Target: Coenzyme Q-binding protein COQ10 START domain-containing protein. Residues are numbered sequentially along each chain.

Target sequence: MECSVVVHALLPGADAQRTFDRLADFGAYPEFTDAVRTVAVTTLSPTQVESAWEVNFRKGILVWTERDDIDPVARRIDFAQTKGDFSVFTGSWLVVEEDDVVRVEFASRFDLGIASLASLIDPVACAALRDAVGDILRGLFGADIEIDAVEAAPVAV

Starting nanobody, the first template: EVQLVESGGGLVQTGGSLRLSCTASGSISNFKFMGWYRQVPGTQYELVAGITSKGRLFYEDSVKGRFTISRDNAKNTLYLQMNSLKPEDTGMYYCAGIEKGYDDKSWGQGTQVTVSS

The structures and the binding effects described here are all computed estimates, not measurements, and only experiments could confirm them.

## Trial 1: K32->H

Q: What happens when K32, in CDR1 of the binder, is replaced by histidine?

A: The swap is predicted to be deleterious, so the template stays as it is. In the template, K32 lies against G13 and D100 of the target. With H32, the model cannot place the new side chain reliably, so its contacts are unknown. A likely reason is charge: lysine is positive and suits the acidic D100, while histidine is mostly neutral at physiological pH.

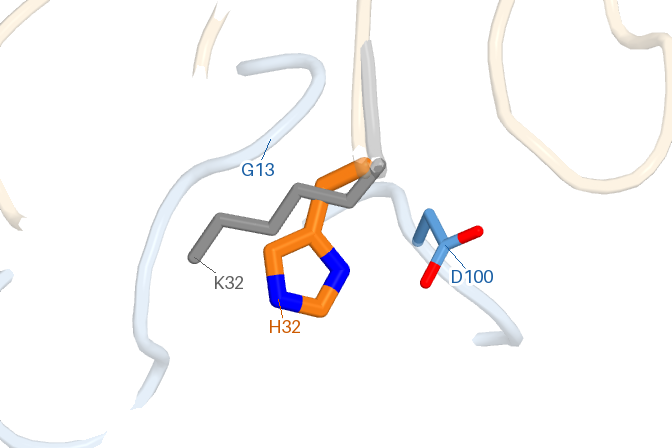
Close-up of K32->H laid onto the earlier design's pose, with the old side chain in gray, the new one in orange and target residues G13 and D100 in blue. In every panel, a dashed line is a polar contact in that particular model; a bond that most other predictions lack is treated as absent in the text.

## Trial 2: F33->W

Q: How does the binder respond when its CDR1 residue F33 becomes tryptophan, a larger aromatic?

A: This swap, too, is predicted to be deleterious, and the template is kept. F33 rests against the target's P12, a nonpolar contact that suits an aromatic ring. The position of W33 is not predicted with confidence. Its extra bulk may be hard to fit where phenylalanine sits, though no clear new contact is available to test that idea.

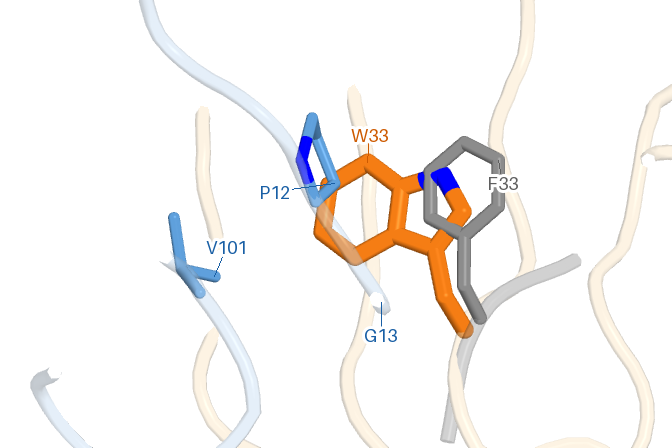
Close-up of F33->W, with target residues P12, G13 and V101.

## Trial 3: F33->Y/R56->Y/D103->V

Q: What is the combined effect of tyrosine at 33 in CDR1, tyrosine at 56 in CDR2 and valine at 103 in CDR3?

A: Together the three swaps are predicted to be deleterious, and the template does not change. Before them, F33 touches the target's P12, R56 only grazes L10 and V101, and D103 forms a salt bridge with R18. None of the three replacements has a dependable position in the model. Tyrosine's added hydroxyl may suit the nonpolar surface of P12 less well, but the trial cannot say which swap does the harm.

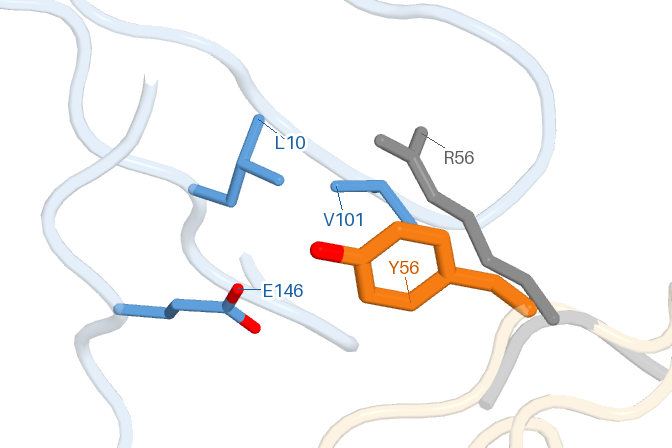
Close-up of R56->Y laid onto the earlier design's pose, with target residues L10, V101 and E146.

## Trial 4: S53->R/K54->E/I98->R

Q: Three swaps change charge: S53->R and K54->E in CDR2, and I98->R in CDR3. What do they do together?

A: As a set they are predicted to be beneficial, and the design carrying all three becomes the template. S53 had a hydrogen bond to the target's D100, and R53 has a salt bridge with it instead. I98 rested against G13, whereas R98 hydrogen-bonds to the backbone of P12 and forms a salt bridge with D144. E54 looks less favorable, since it puts a negative charge close to D99 and D100. The positive charge of R98 near D144 probably helps, but the three contributions are not separated.

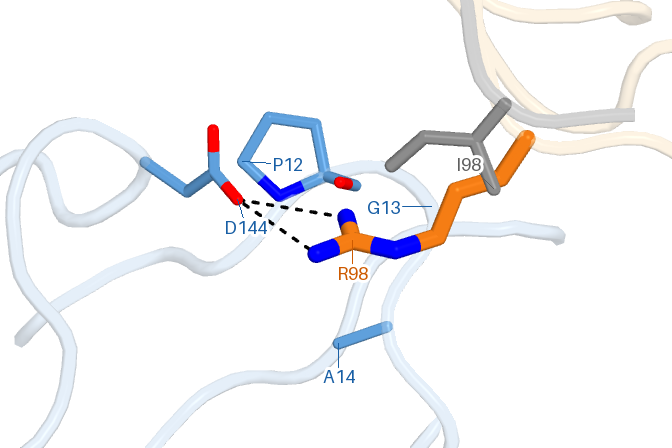
Close-up of I98->R, with target residues P12, G13, A14 and D144.

## Trial 5: K32->S/F33->Y/R53->N

Q: Can the new template take serine at 32 and tyrosine at 33 in CDR1, along with asparagine at 53 in CDR2?

A: The combination is predicted to be strongly deleterious, and the template is retained. It replaces K32, which lies against the target's G13 and D100; F33, which touches P12 and G13; and R53, which has a salt bridge with D100. The model gives no trustworthy placement for any of the new side chains. Losing the positive charge of K32 beside D100 is one plausible cause, although the swaps were made together and the blame cannot be divided.

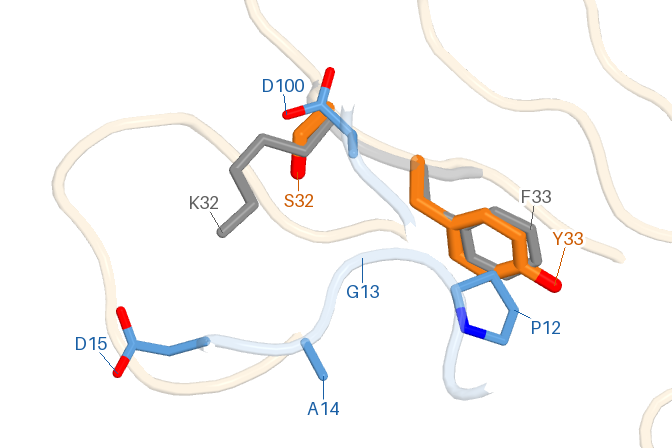
Close-up of K32->S and F33->Y laid onto the earlier design's pose, with target residues P12, G13, A14, D15 and D100.

## Trial 6: F33->R/R56->N

Q: What if F33 in CDR1 becomes arginine while R56 in CDR2 becomes asparagine?

A: The pair is predicted to be strongly deleterious, leaving the template unchanged. F33 sits against P12 and G13 of the target, and R56 makes only slight contact with L10 and V101. Neither R33 nor N56 is confidently placed. A charged arginine is probably a poor stand-in for a nonpolar ring facing proline, but the share due to R56->N is unknown.

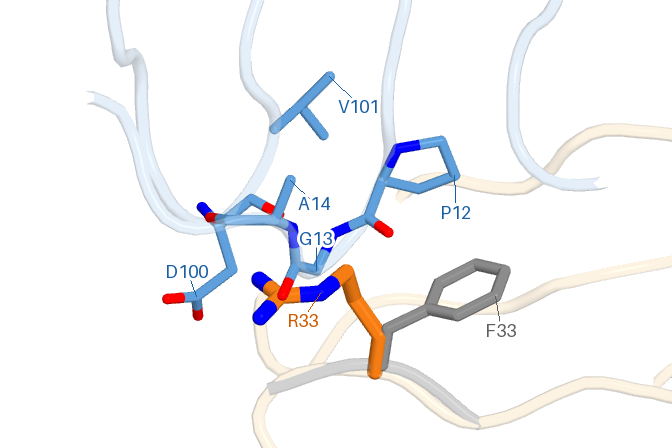
Close-up of F33->R laid onto the earlier design's pose, with target residues P12, G13, A14, D100 and V101.

## Trial 7: Y102->G/D103->I

Q: Two neighbors in CDR3 change at once, Y102 to glycine and D103 to isoleucine. What follows?

A: The pair is predicted to be beneficial and is carried forward in the template. Y102 had no lasting contact with the target, while G102 makes a backbone-to-backbone hydrogen bond with D15. D103 gives up its salt bridge with R18, and I103 instead lies against A14, R18, T19, R22 and F141. The binder also shifts on the target: K32 gains salt bridges with E97 and D100, while R98 loses its salt bridge with D144. The broad nonpolar contact of I103 may outweigh the lost charge pair, but the two swaps and the shift cannot be told apart.

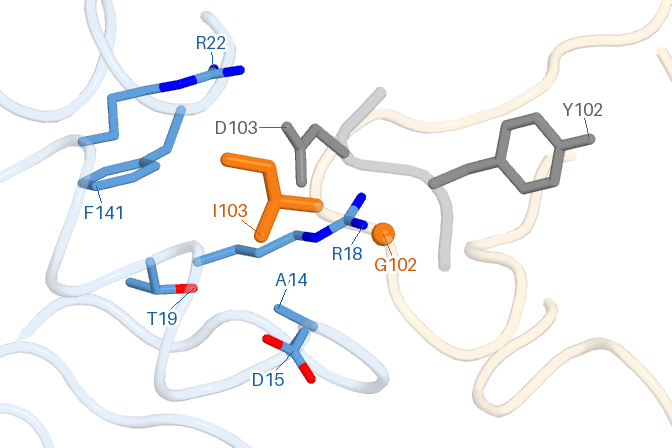
Close-up of D103->I and Y102->G, with the old binder laid onto the new pose and target residues A14, D15, R18, T19, R22 and F141.

## Trial 8: E54->K

Q: What does returning position 54 in CDR2 to its starting residue, lysine, do in the current template?

A: On its own, this swap is predicted to be beneficial, and K54 joins the template. E54 sits against the target's D99 and D100, so like charges face each other. K54 keeps contact with D100, now with the opposite charge. Relief of that repulsion is the simplest explanation, and it appears to outweigh the loss of I103's contact with F141.

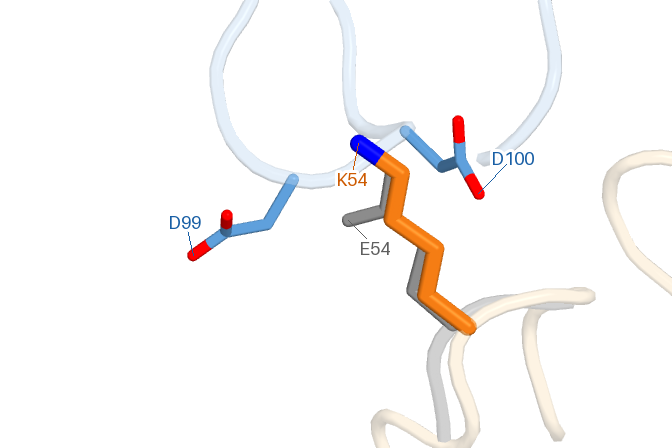
Close-up of E54->K, with target residues D99 and D100.

## Trial 9: D104->W

Q: How does the binder fare when D104 in CDR3 is replaced by tryptophan?

A: The swap is predicted to be strongly deleterious, and the template stands. D104 forms a salt bridge with the target's R22. W104 has no reliable position in the model, and in any case it carries no negative charge with which to pair. Loss of that charge is the likely problem, though tryptophan's much larger size could add to it.

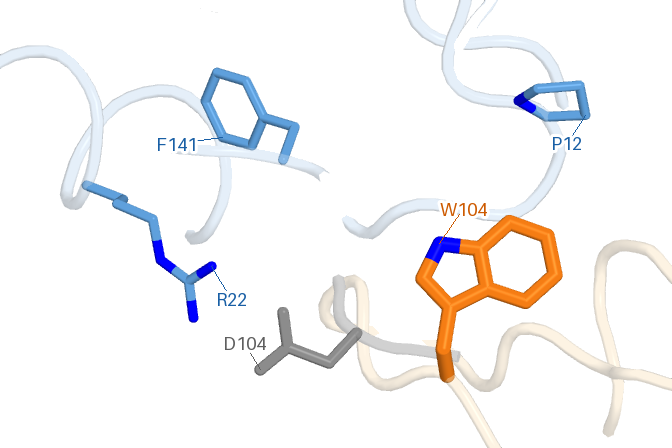
Close-up of D104->W laid onto the earlier design's pose, with target residues P12, R22 and F141.

## Trial 10: D104->S

Q: Does a small polar residue, serine, serve at position 104 in CDR3?

A: Serine here is predicted to be strongly deleterious, so D104 remains in the template. The salt bridge between D104 and the target's R22 disappears, and S104 makes no stable contact of its own. Contacts elsewhere go too: K32 with D100, R98 with L11, and the backbone bond between G102 and D15. Serine is small but uncharged, which suggests that the missing negative charge matters here.

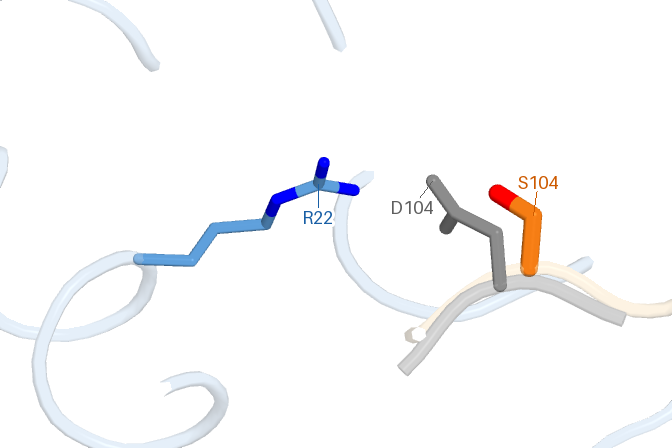
Close-up of D104->S, with target residue R22.

## Trial 11: R53->S

Q: What changes when position 53 in CDR2 goes back from arginine to the starting serine?

A: This single swap is predicted to be beneficial, and S53 enters the template. The contact at 53 itself hardly explains it, because R53 and S53 both only graze the target's D100. The visible gains are next door: T52 now hydrogen-bonds to D100, and the side chain of R56 hydrogen-bonds to the backbone of E98. Serine's smaller size may leave room for these neighbors to settle.

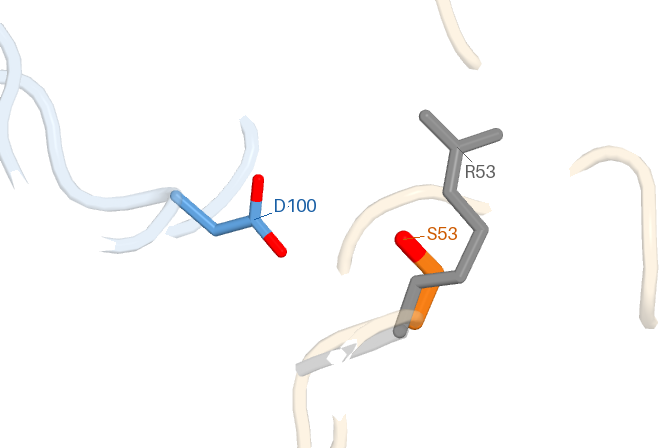
Close-up of R53->S, with target residue D100.

## Trial 12: R56->G

Q: What is the effect of removing the side chain of R56 in CDR2 by changing it to glycine?

A: The swap is predicted to be deleterious, and the template keeps R56. The arginine side chain hydrogen-bonds to the backbone of the target's E98 and lies against D99 and V101. G56 makes no lasting contact. T52 also loses its hydrogen bond to D100, and F58 loses touch with P12. Glycine has no side chain to replace what arginine provides, which probably accounts for the result.

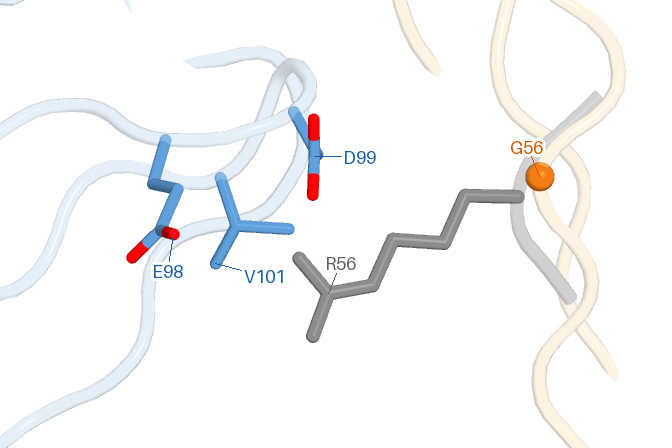
Close-up of R56->G, with target residues E98, D99 and V101.

## Trial 13: R56->K/G101->W/I103->V

Q: Here lysine replaces R56 in CDR2, while tryptophan replaces G101 and valine replaces I103 in CDR3. How does the set perform?

A: It is predicted to be strongly deleterious, and none of the three is kept. In the template, R56 holds the backbone of the target's E98, the backbone of G101 hydrogen-bonds to R18, and I103 covers R18, T19, R22 and F141. The model is unsure where all three new residues sit. Tryptophan in place of the tiny G101 is the most drastic change in size and may be the main disruption, but no single swap can be held responsible.

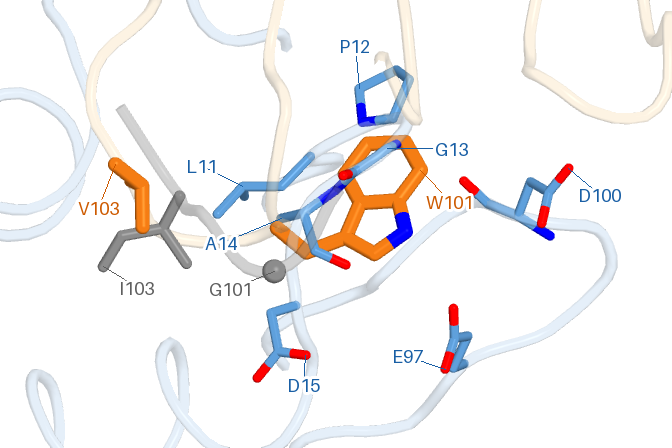
Close-up of G101->W and I103->V laid onto the earlier design's pose, with target residues L11, P12, G13, A14, D15, E97 and D100.

## Trial 14: F33->L

Q: Can leucine, nonpolar but not aromatic, take the place of F33 in CDR1?

A: The swap is predicted to be strongly deleterious, and F33 stays. L33 still touches the target's P12, just as F33 does, so the direct contact alone does not account for the size of the effect. Other contacts fall away: R56 with the backbone of E98 and with V101, and R98 with L11. The aromatic ring may support the interface in a way that leucine cannot.

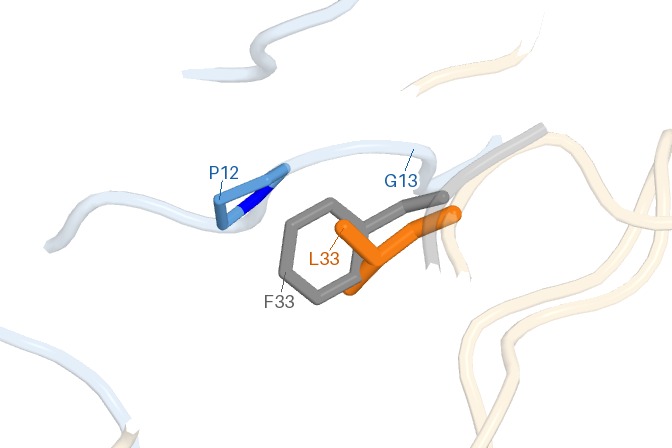
Close-up of F33->L, with target residues P12 and G13.

## Trial 15: I103->P

Q: What does proline do at position 103 in CDR3?

A: Proline is predicted to be deleterious, and the template is unchanged. P103 keeps contact with the target's R18, R22 and F141 but loses T19. The backbones of K100 and G101 gain hydrogen bonds, to R18 and D15 respectively. Against that, K32 loses its salt bridge with E97 and its contact with D100, and R56 loses its bond to the backbone of E98. Proline's rigid ring may disturb the loop, and the new bonds do not seem to make up for the losses.

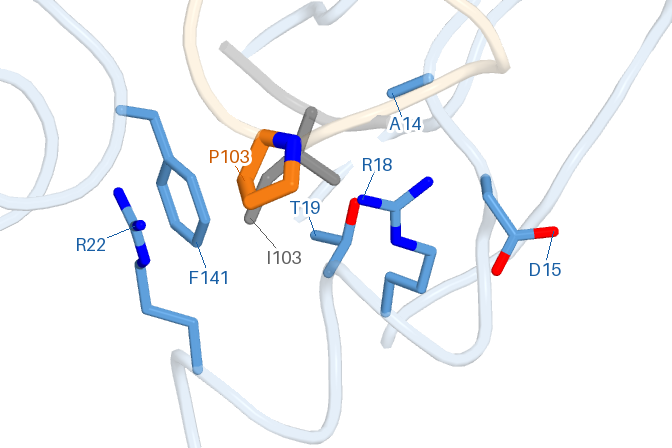
Close-up of I103->P, with target residues A14, D15, R18, T19, R22 and F141.

## Trial 16: G101->A

Q: How much does one added methyl group matter at G101 in CDR3?

A: Even this small swap is predicted to be deleterious, and G101 is retained. The backbone hydrogen bond to the target's R18 is present both before and after, and no other change in contacts is seen. The contacts therefore do not explain the result.

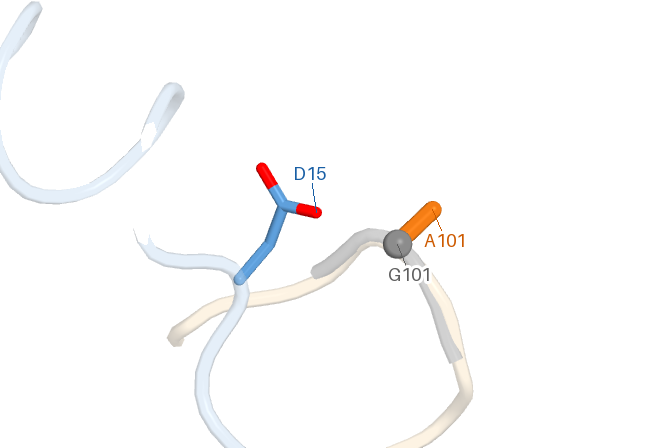
Close-up of G101->A, with target residue D15.

## Trial 17: G102->F

Q: What happens when G102 in CDR3 becomes phenylalanine?

A: The swap is predicted to be deleterious, and the template keeps its glycine. G102's backbone-to-backbone hydrogen bond with the target's D15 is lost, and F102 finds no stable contact in exchange. K32 also loses D100, R98 loses L11, and I103 loses T19. A bulky ring probably does not fit where glycine lets the backbone come close.

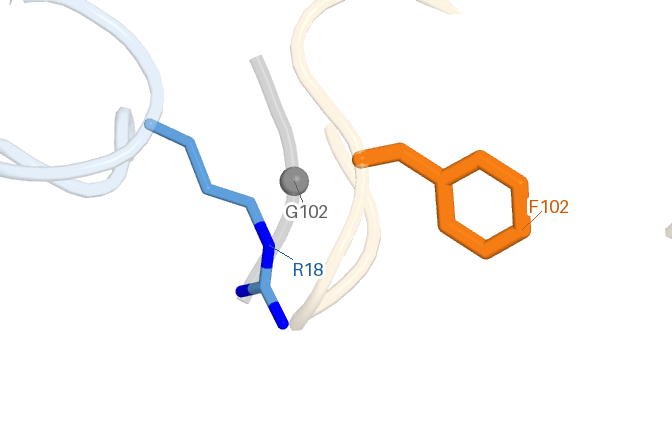
Close-up of G102->F, with target residue R18.

## After the trials

Q: Which design is the overall best, and how does it differ from the start?

A: It is the template set in trial 11, predicted to be a large improvement on the starting nanobody. Three differences remain, all in CDR3: I98->R, Y102->G and D103->I. Positions 53 and 54 are back to their starting serine and lysine.

Final design: EVQLVESGGGLVQTGGSLRLSCTASGSISNFKFMGWYRQVPGTQYELVAGITSKGRLFYEDSVKGRFTISRDNAKNTLYLQMNSLKPEDTGMYYCAGREKGGIDKSWGQGTQVTVSS

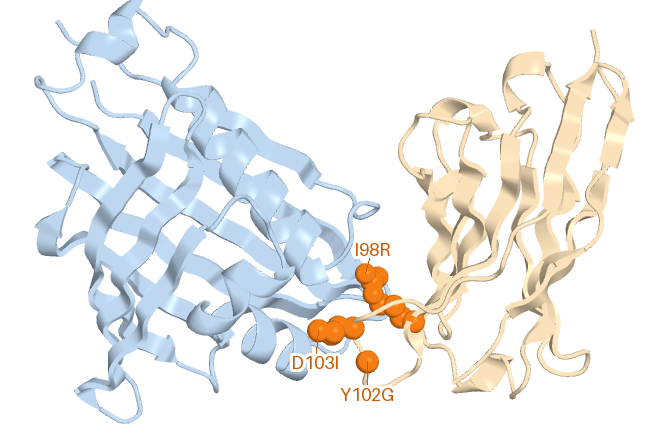
The whole final complex, with the target in pale blue, the binder in pale orange and the side chains that differ from the start shown as orange spheres.

Q: What does this target want from a binder?

A: The predictions favor positive side chains facing the target's acidic patch at E97, D99 and D100. Lysine suits position 32, and lysine is preferred to glutamate at 54. Arginine at 56 is worth keeping, since glycine alone is deleterious there and tyrosine, asparagine and lysine appear only in unfavorable combinations. Small S53 is preferred to arginine in the later template.

Beside P12, position 33 calls for phenylalanine: tryptophan and leucine each do worse alone, and tyrosine and arginine appear only in sets that fail. R98 reaches the same part of the target, but its benefit was never isolated.

Around R18 and R22, CDR3 needs several things at once. Position 104 wants a negative charge, as both tryptophan and serine are strongly deleterious. Positions 101 and 102 favor glycine, so avoid bulk there, and even alanine at 101. Isoleucine at 103 offers nonpolar contact and is preferred to proline; valine remains unresolved, because it was tried only alongside other swaps. F58 and K105 also make contacts in the final model, but neither was varied, so their importance is untested.